Client: How does a binder grip a largely hydrophobic surface that is interrupted by hydroxyls and charges? The target is an ArnR1-like winged helix-turn-helix domain-containing protein: MVKVITELEKTILLSALILTRGNTKKLFKEDEIVLKFPMRQRKTVRRFVKKLVKEGYLVESSGKNYRLSEEGLKIATRLLHEGGTFV

The starting minibinder is: SSEEEFKEALERFMRAIASRLLRELPDDEEIRRKVEELEEKFEEASLEQLVELFFDLLAIYFAYVLKREEEEQ

In silico complex, binder last:
Amino acid sequence: MVKVITELEKTILLSALILTRGNTKKLFKEDEIVLKFPMRQRKTVRRFVKKLVKEGYLVESSGKNYRLSEEGLKIATRLLHEGGTFV
Amino acid sequence: SSEEEFKEALERFMRAIASRLLRELPDDEEIRRKVEELEEKFEEASLEQLVELFFDLLAIYFAYVLKREEEEQ
Repeated sequence: MVKVITELEKTILLSALILTRGNTKKLFKEDEIVLKFPMRQRKTVRRFVKKLVKEGYLVESSGKNYRLSEEGLKIATRLLHEGGTFV
Repeated sequence: SSEEEFKEALERFMRAIASRLLRELPDDEEIRRKVEELEEKFEEASLEQLVELFFDLLAIYFAYVLKREEEEQ
């Protein structure tokens, strides 16, 4: 069963959407997301990137390259268009 | 075009997040000022500029959510 996505997970997933402009074939490095955040938050951000891979919303490739999965794209696009529903 | 639609959706989302932050940050004047300064730049931003502002705003939002969850424990 798919877990409920927390507010923190939503922010990281949405970051991936914005970096890739929704292209599920576009790879990005973990640090392209992580370094957007203040230093003290970066360990937590890295943890959520890995959690999104475990949950199937991101796909890890070699060398800490990532892409949106099709399901991740679907969820992130909904988040972007429904912005006021961040609970 | 799809790029224009993407930019419009992104800006709408960013305005919604900024509005939520301003409502929920009544006693943090420094953070409120930062959010307001970012918001002033949304309308005239190119897509690339808007993406940079998005990450600045999202870092503020992430910190806020993390702090709120810590206080609820």

Consultant: It must cover nonpolar side chains while leaving polar groups a partner or access to water. All structures and outcomes here are computed and would need confirming by experiment.

Client: Take binder phenylalanine 62 to valine and alanine 63 to glycine. The ring touches target Leu8, Ile12, Phe37, Gln41, Thr44 and Val45; the alanine grazes Gln41. Where does this design stand?

Consultant: About level with the start in predicted binding, so the start remains the incumbent. Valine reaches target Leu8, Thr11, Phe37 and Gln41. Binder Ala59 gains contact with target Pro38 and a backbone hydrogen bond to Gln41, perhaps compensating.

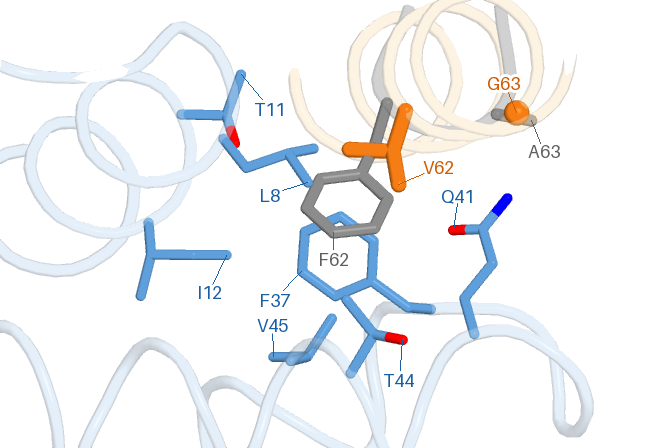
Phenylalanine 62 to valine and alanine 63 to glycine near target Phe37 and Gln41, with old side chains gray, new orange and target blue. Throughout, dashed lines are the polar contacts of just the one model drawn; the text goes by what most predictions agree on, which may be fewer bonds.

Client: Will phenylalanine 6 to threonine with phenylalanine 54 to leucine bind worse? The first ring meets target Ile18, Arg21 and Leu80; the second, Leu14, Ser15 and Ile18.

Consultant: Yes, far worse, by prediction. Thr6 has no steady contact and Leu54 keeps only target Ile18, suggesting too much lost packing.

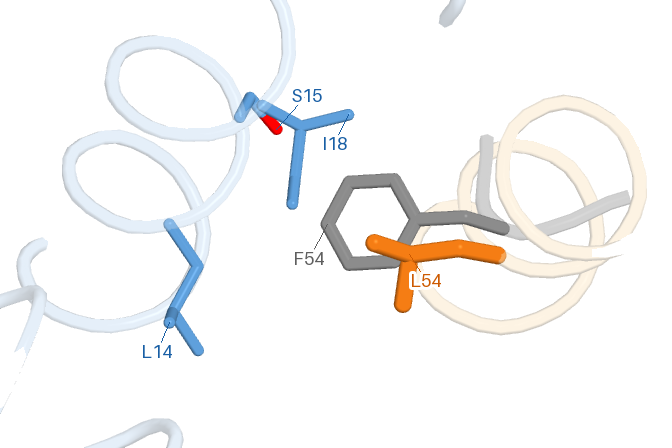
Phenylalanine 54 to leucine beside target Leu14, Ser15 and Ile18.

Client: Is phenylalanine 6 to tyrosine with arginine 20 to glutamate an improvement? The arginine salt-bridges target Glu7 and hydrogen-bonds to Phe86's backbone.

Consultant: No, a predicted regression. Tyr6 loses target Leu80, and Glu20 trades both polar links for contact with target Val87. Either could be responsible.

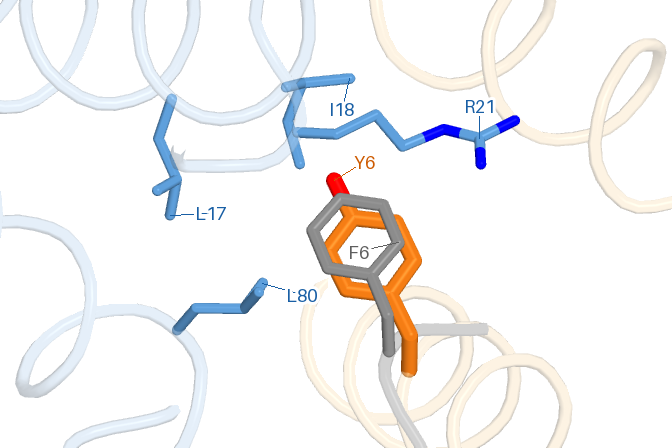
Phenylalanine 6 to tyrosine beside target Ile18, Arg21 and Leu80.

Client: Which way does binding move with arginine 15 to glutamate and arginine 20 to phenylalanine? Only the latter arginine steadily touches the target.

Consultant: Predicted binding stays about flat. Neither replacement makes steady contact, so the salt bridge from binder Arg20 seems dispensable.

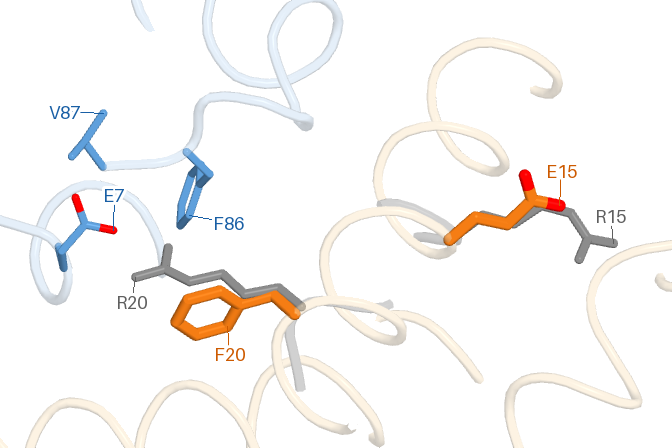
Arginine 20 to phenylalanine and arginine 15 to glutamate, with target Glu7 and Phe86.

Client: Are alanine 16 to valine, leucine 47 to isoleucine and leucine 66 to phenylalanine a downgrade? The alanine grazes target Gly83 and Gly84; the leucines touch Arg21 and Leu8, respectively.

Consultant: Yes, a large predicted downgrade. Val16 meets target Gly83 and Ile47 keeps its partner, but Phe66 leaves target Leu8 for Gln41. Contacts elsewhere disappear too, so added bulk may shift the binder.

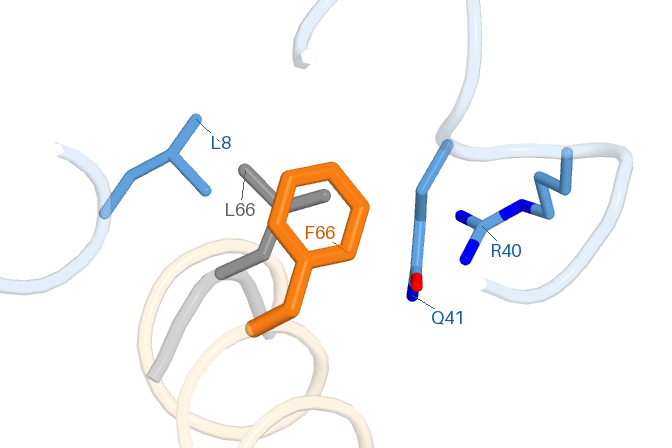
Leucine 66 to phenylalanine near target Leu8 and Gln41.

Client: Where does glutamate 48 to tyrosine with phenylalanine 54 to glutamine stand? The glutamate brushes target Arg21, while the ring covers Leu14, Ser15 and Ile18.

Consultant: Far behind the incumbent, as modelled. Tyr48 remains marginal and Gln54 retains only target Ile18. Lost ring packing probably outweighs a new salt bridge from binder Glu52 to target Lys36.

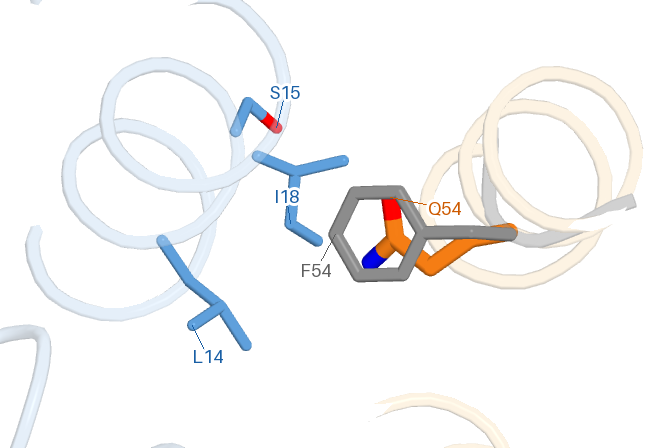
Phenylalanine 54 to glutamine beside target Leu14, Ser15 and Ile18.

Client: Will alanine 9 to phenylalanine, arginine 20 to valine and glutamate 69 to phenylalanine weaken binding? The alanine touches target Leu80 and His81; the glutamate scarcely reaches Leu8.

Consultant: Yes, greatly, by prediction. Phe9 gains no partners, Val20 loses the polar links, and Phe69 finds no steady contact. Crowding at position 9 is one possibility.

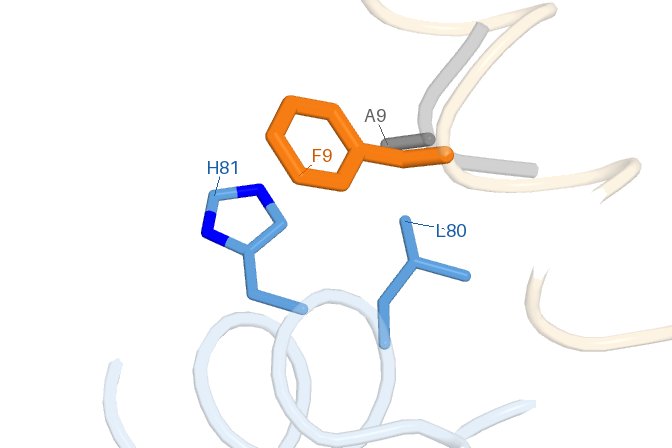
Alanine 9 to phenylalanine beside target Leu80 and His81.

Client: Does phenylalanine 62 to valine alone, removing the ring that spans target Leu8, Ile12 and Val45, improve things?

Consultant: No, it is a predicted regression. Valine touches only target Thr11 and Phe37, and binder Ala59 gains nothing this time, so the loss apparently goes uncompensated.

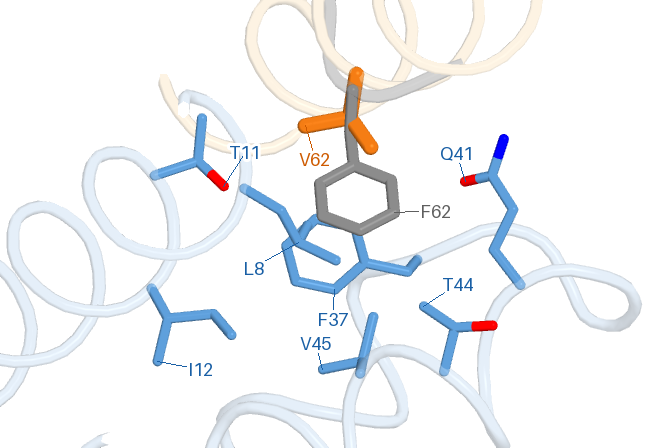
Phenylalanine 62 to valine near target Leu8, Thr11 and Phe37.

Client: Which way do isoleucine 17 to glutamate, arginine 20 to glutamate and tyrosine 61 to methionine take binding? All three originals contact target Phe86; the tyrosine also touches Thr11 and hydrogen-bonds to Glu7.

Consultant: Downward, in the predictions. Glu17 bonds to target Gly84's backbone and Met61 keeps target Phe86, but both polar links to target Glu7 vanish. Added negative charge near that acid may also hurt.

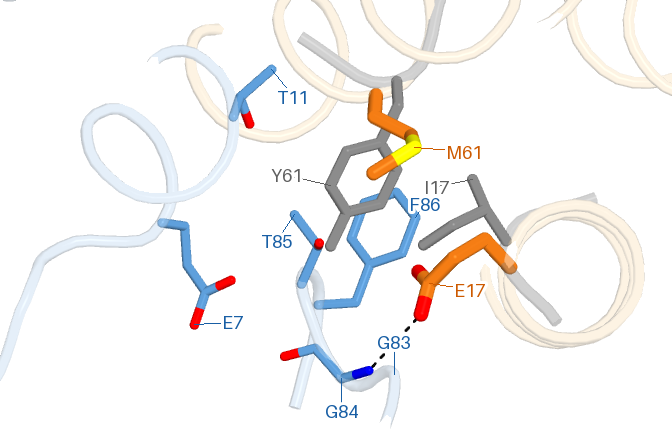
Tyrosine 61 to methionine and isoleucine 17 to glutamate near target Glu7, Gly84 and Phe86.

Client: Is alanine 59 to isoleucine a downgrade? Its methyl rests against target Phe37.

Consultant: Yes, a large predicted one. Isoleucine loses that contact and merely grazes target Lys36, while binder Phe62 loses target Ile12 and Thr44. The branched side chain probably lacks room.

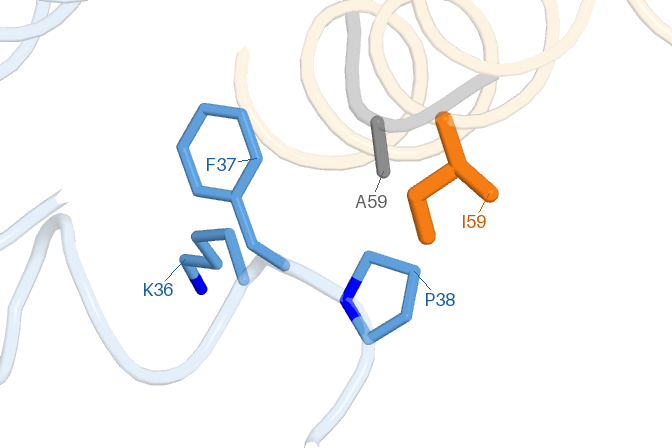
Alanine 59 to isoleucine beside target Lys36, Phe37 and Pro38.

Client: Where do isoleucine 17 to alanine, phenylalanine 54 to tyrosine and leucine 58 to methionine leave us? The originals touch target Phe86, the patch around Ser15, and Thr11, respectively.

Consultant: Ahead in predicted binding, making this the incumbent. Tyr54 preserves the ring packing and hydrogen-bonds to target Ser15's side chain and backbone. Met58 keeps target Thr11, Ala17 lacks steady contact, and Ala59 gains target Pro38 and Gln41. The hydroxyl plausibly helps by satisfying polar groups beside the ring, though it isn't isolated.

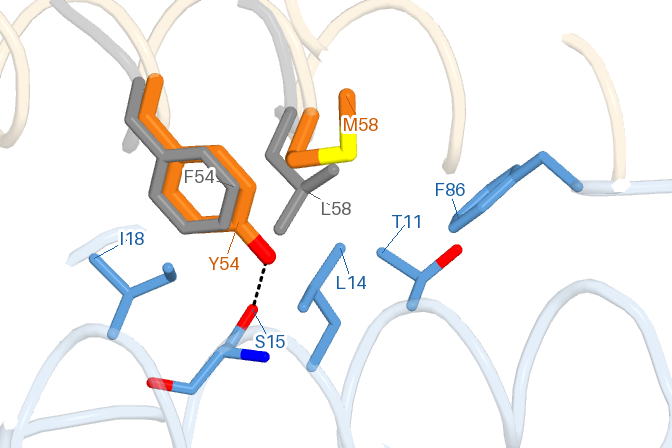
Phenylalanine 54 to tyrosine and leucine 58 to methionine near target Thr11 and Ser15.

Client: Will glutamate 30 to aspartate bind worse? It sits on the binder's second helix, without steady target contact.

Consultant: No, about equally, as computed. Aspartate also stays off the interface, and the edit is not kept.

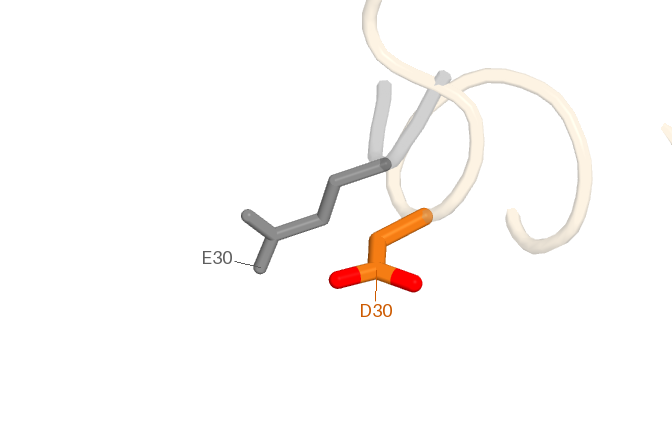
Glutamate 30 to aspartate, with no target residue nearby.

Client: Are phenylalanine 6 to tryptophan, phenylalanine 55 to methionine and valine 65 to tyrosine an improvement? In order, they touch target Ile18, Arg21 and Leu80; Ser15 and Lys36; and Glu7 and Leu8.

Consultant: No, a large predicted regression. Trp6 adds target Leu17 and Met55 keeps its partners, but Tyr65 loses target Leu8, and Tyr54 its bond to target Ser15's side chain. The larger rings may unseat the binder.

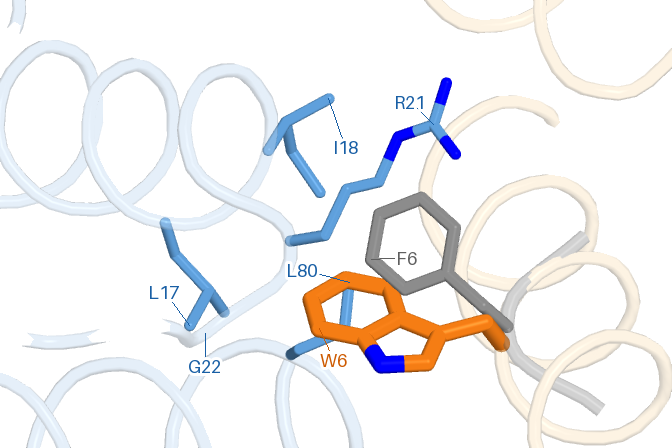
Phenylalanine 6 to tryptophan near target Leu17, Ile18 and Leu80.

Client: Which way does binding go with phenylalanine 13 to valine, leucine 47 to proline and tyrosine 54 to phenylalanine? The phenylalanine touches target Leu14, Leu80, Gly83 and Phe86; the leucine now only brushes Arg21.

Consultant: Downward, by prediction. Val13 loses target Gly83, Pro47 has no steady contact, and Phe54 lacks the hydrogen bonds to target Ser15. Each may contribute.

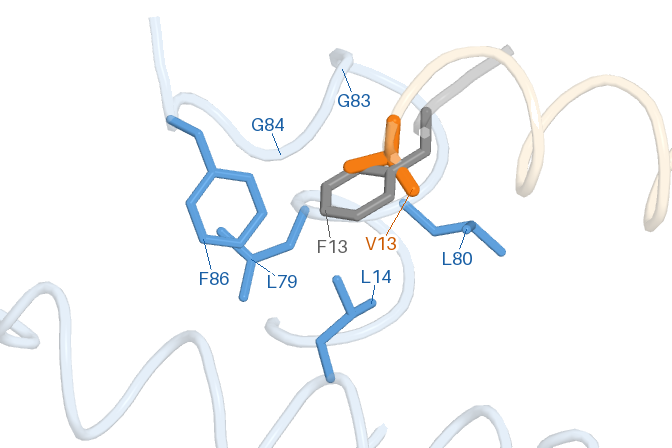
Phenylalanine 13 to valine near target Leu14, Leu80 and Phe86.

Client: Is phenylalanine 62 to valine a downgrade on this incumbent? The ring has its original partners plus target Thr11.

Consultant: No, a predicted upgrade, and it is kept. Valine retains target Leu8, Phe37 and Gln41. Binder Met58 gains target Phe37, and binder Arg20 bonds to target Phe86's backbone. Since this edit hurts the starting design, its neighbors appear to matter; flexible methionine may use the vacated space.

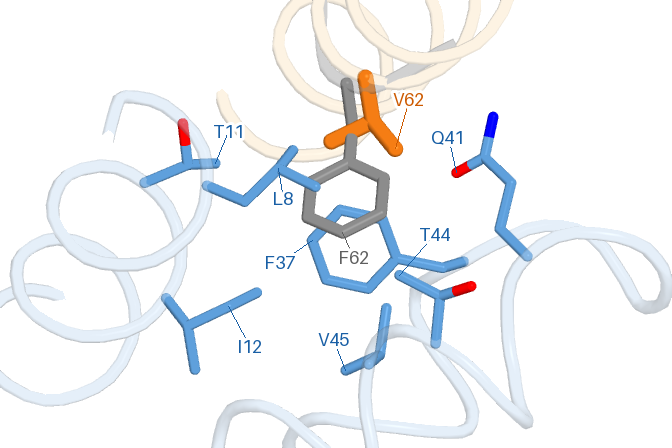
Phenylalanine 62 to valine near target Leu8, Phe37 and Gln41.

Client: Where does alanine 16 to glycine with glutamate 48 to aspartate stand? The alanine now grazes target Val87; the glutamate has no steady partner.

Consultant: Ahead, as modelled, and both edits carry forward. Asp48 salt-bridges target Arg21, while Gly16 skims target Gly83 and Gly84. The shorter acid may position its charge better, and glycine may let that loop settle closer, but their effects aren't separated.

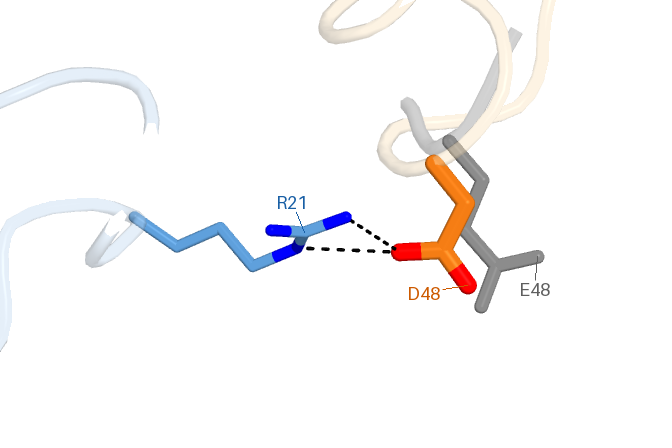
Glutamate 48 to aspartate beside target Arg21.

Client: Will alanine 17 to phenylalanine with aspartate 48 to serine bind worse? The alanine now touches target Val87, and the aspartate pairs with Arg21.

Consultant: Yes, worse by prediction. Phe17 moves to target Gly84 and Phe86, while Ser48 loses the salt bridge, a plausible cost.

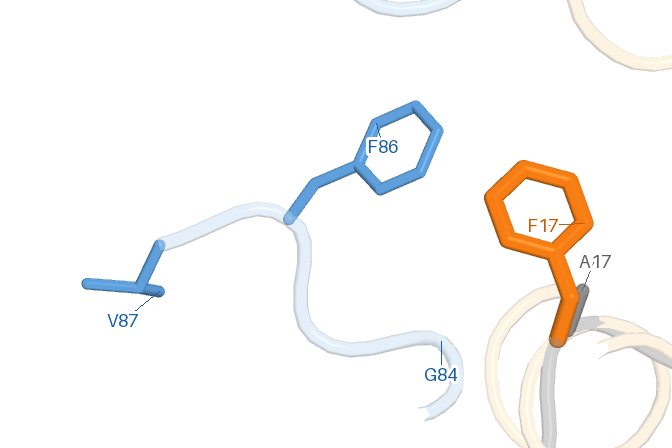
Alanine 17 to phenylalanine near target Gly84, Phe86 and Val87.

Client: Which design is best overall?

Consultant: The incumbent carrying Gly16, Ala17, Asp48, Tyr54, Met58 and Val62. It has a confidently modelled interface and is predicted to bind far better than the start: SSEEEFKEALERFMRGAASRLLRELPDDEEIRRKVEELEEKFEEASLDQLVELYFDLMAIYVAYVLKREEEEQ

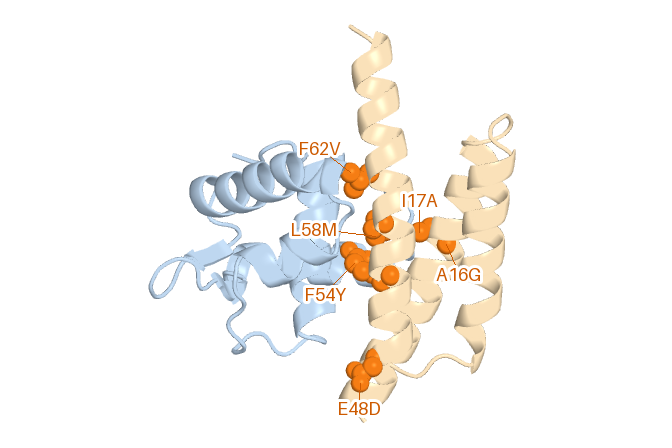
The final complex, with target pale blue, binder pale orange and changed side chains as orange spheres.

Client: What does this target want from a binder?

Consultant: The predictions favor aromatic rings at binder positions 6, 13 and 54, covering target Leu14, Ile18, Leu80 and Phe86. They also favor polar partners: binder Tyr54 for target Ser15, binder Tyr61 for target Glu7, and binder Asp48 for target Arg21. Keep binder position 59 small, and probably 9 too. Valine at 62 is favored only once Ala17, Tyr54 and Met58 are present. Avoid losing the ring at 54 or adding bulk at 6, 65 and 66, though those warnings rest on combined edits.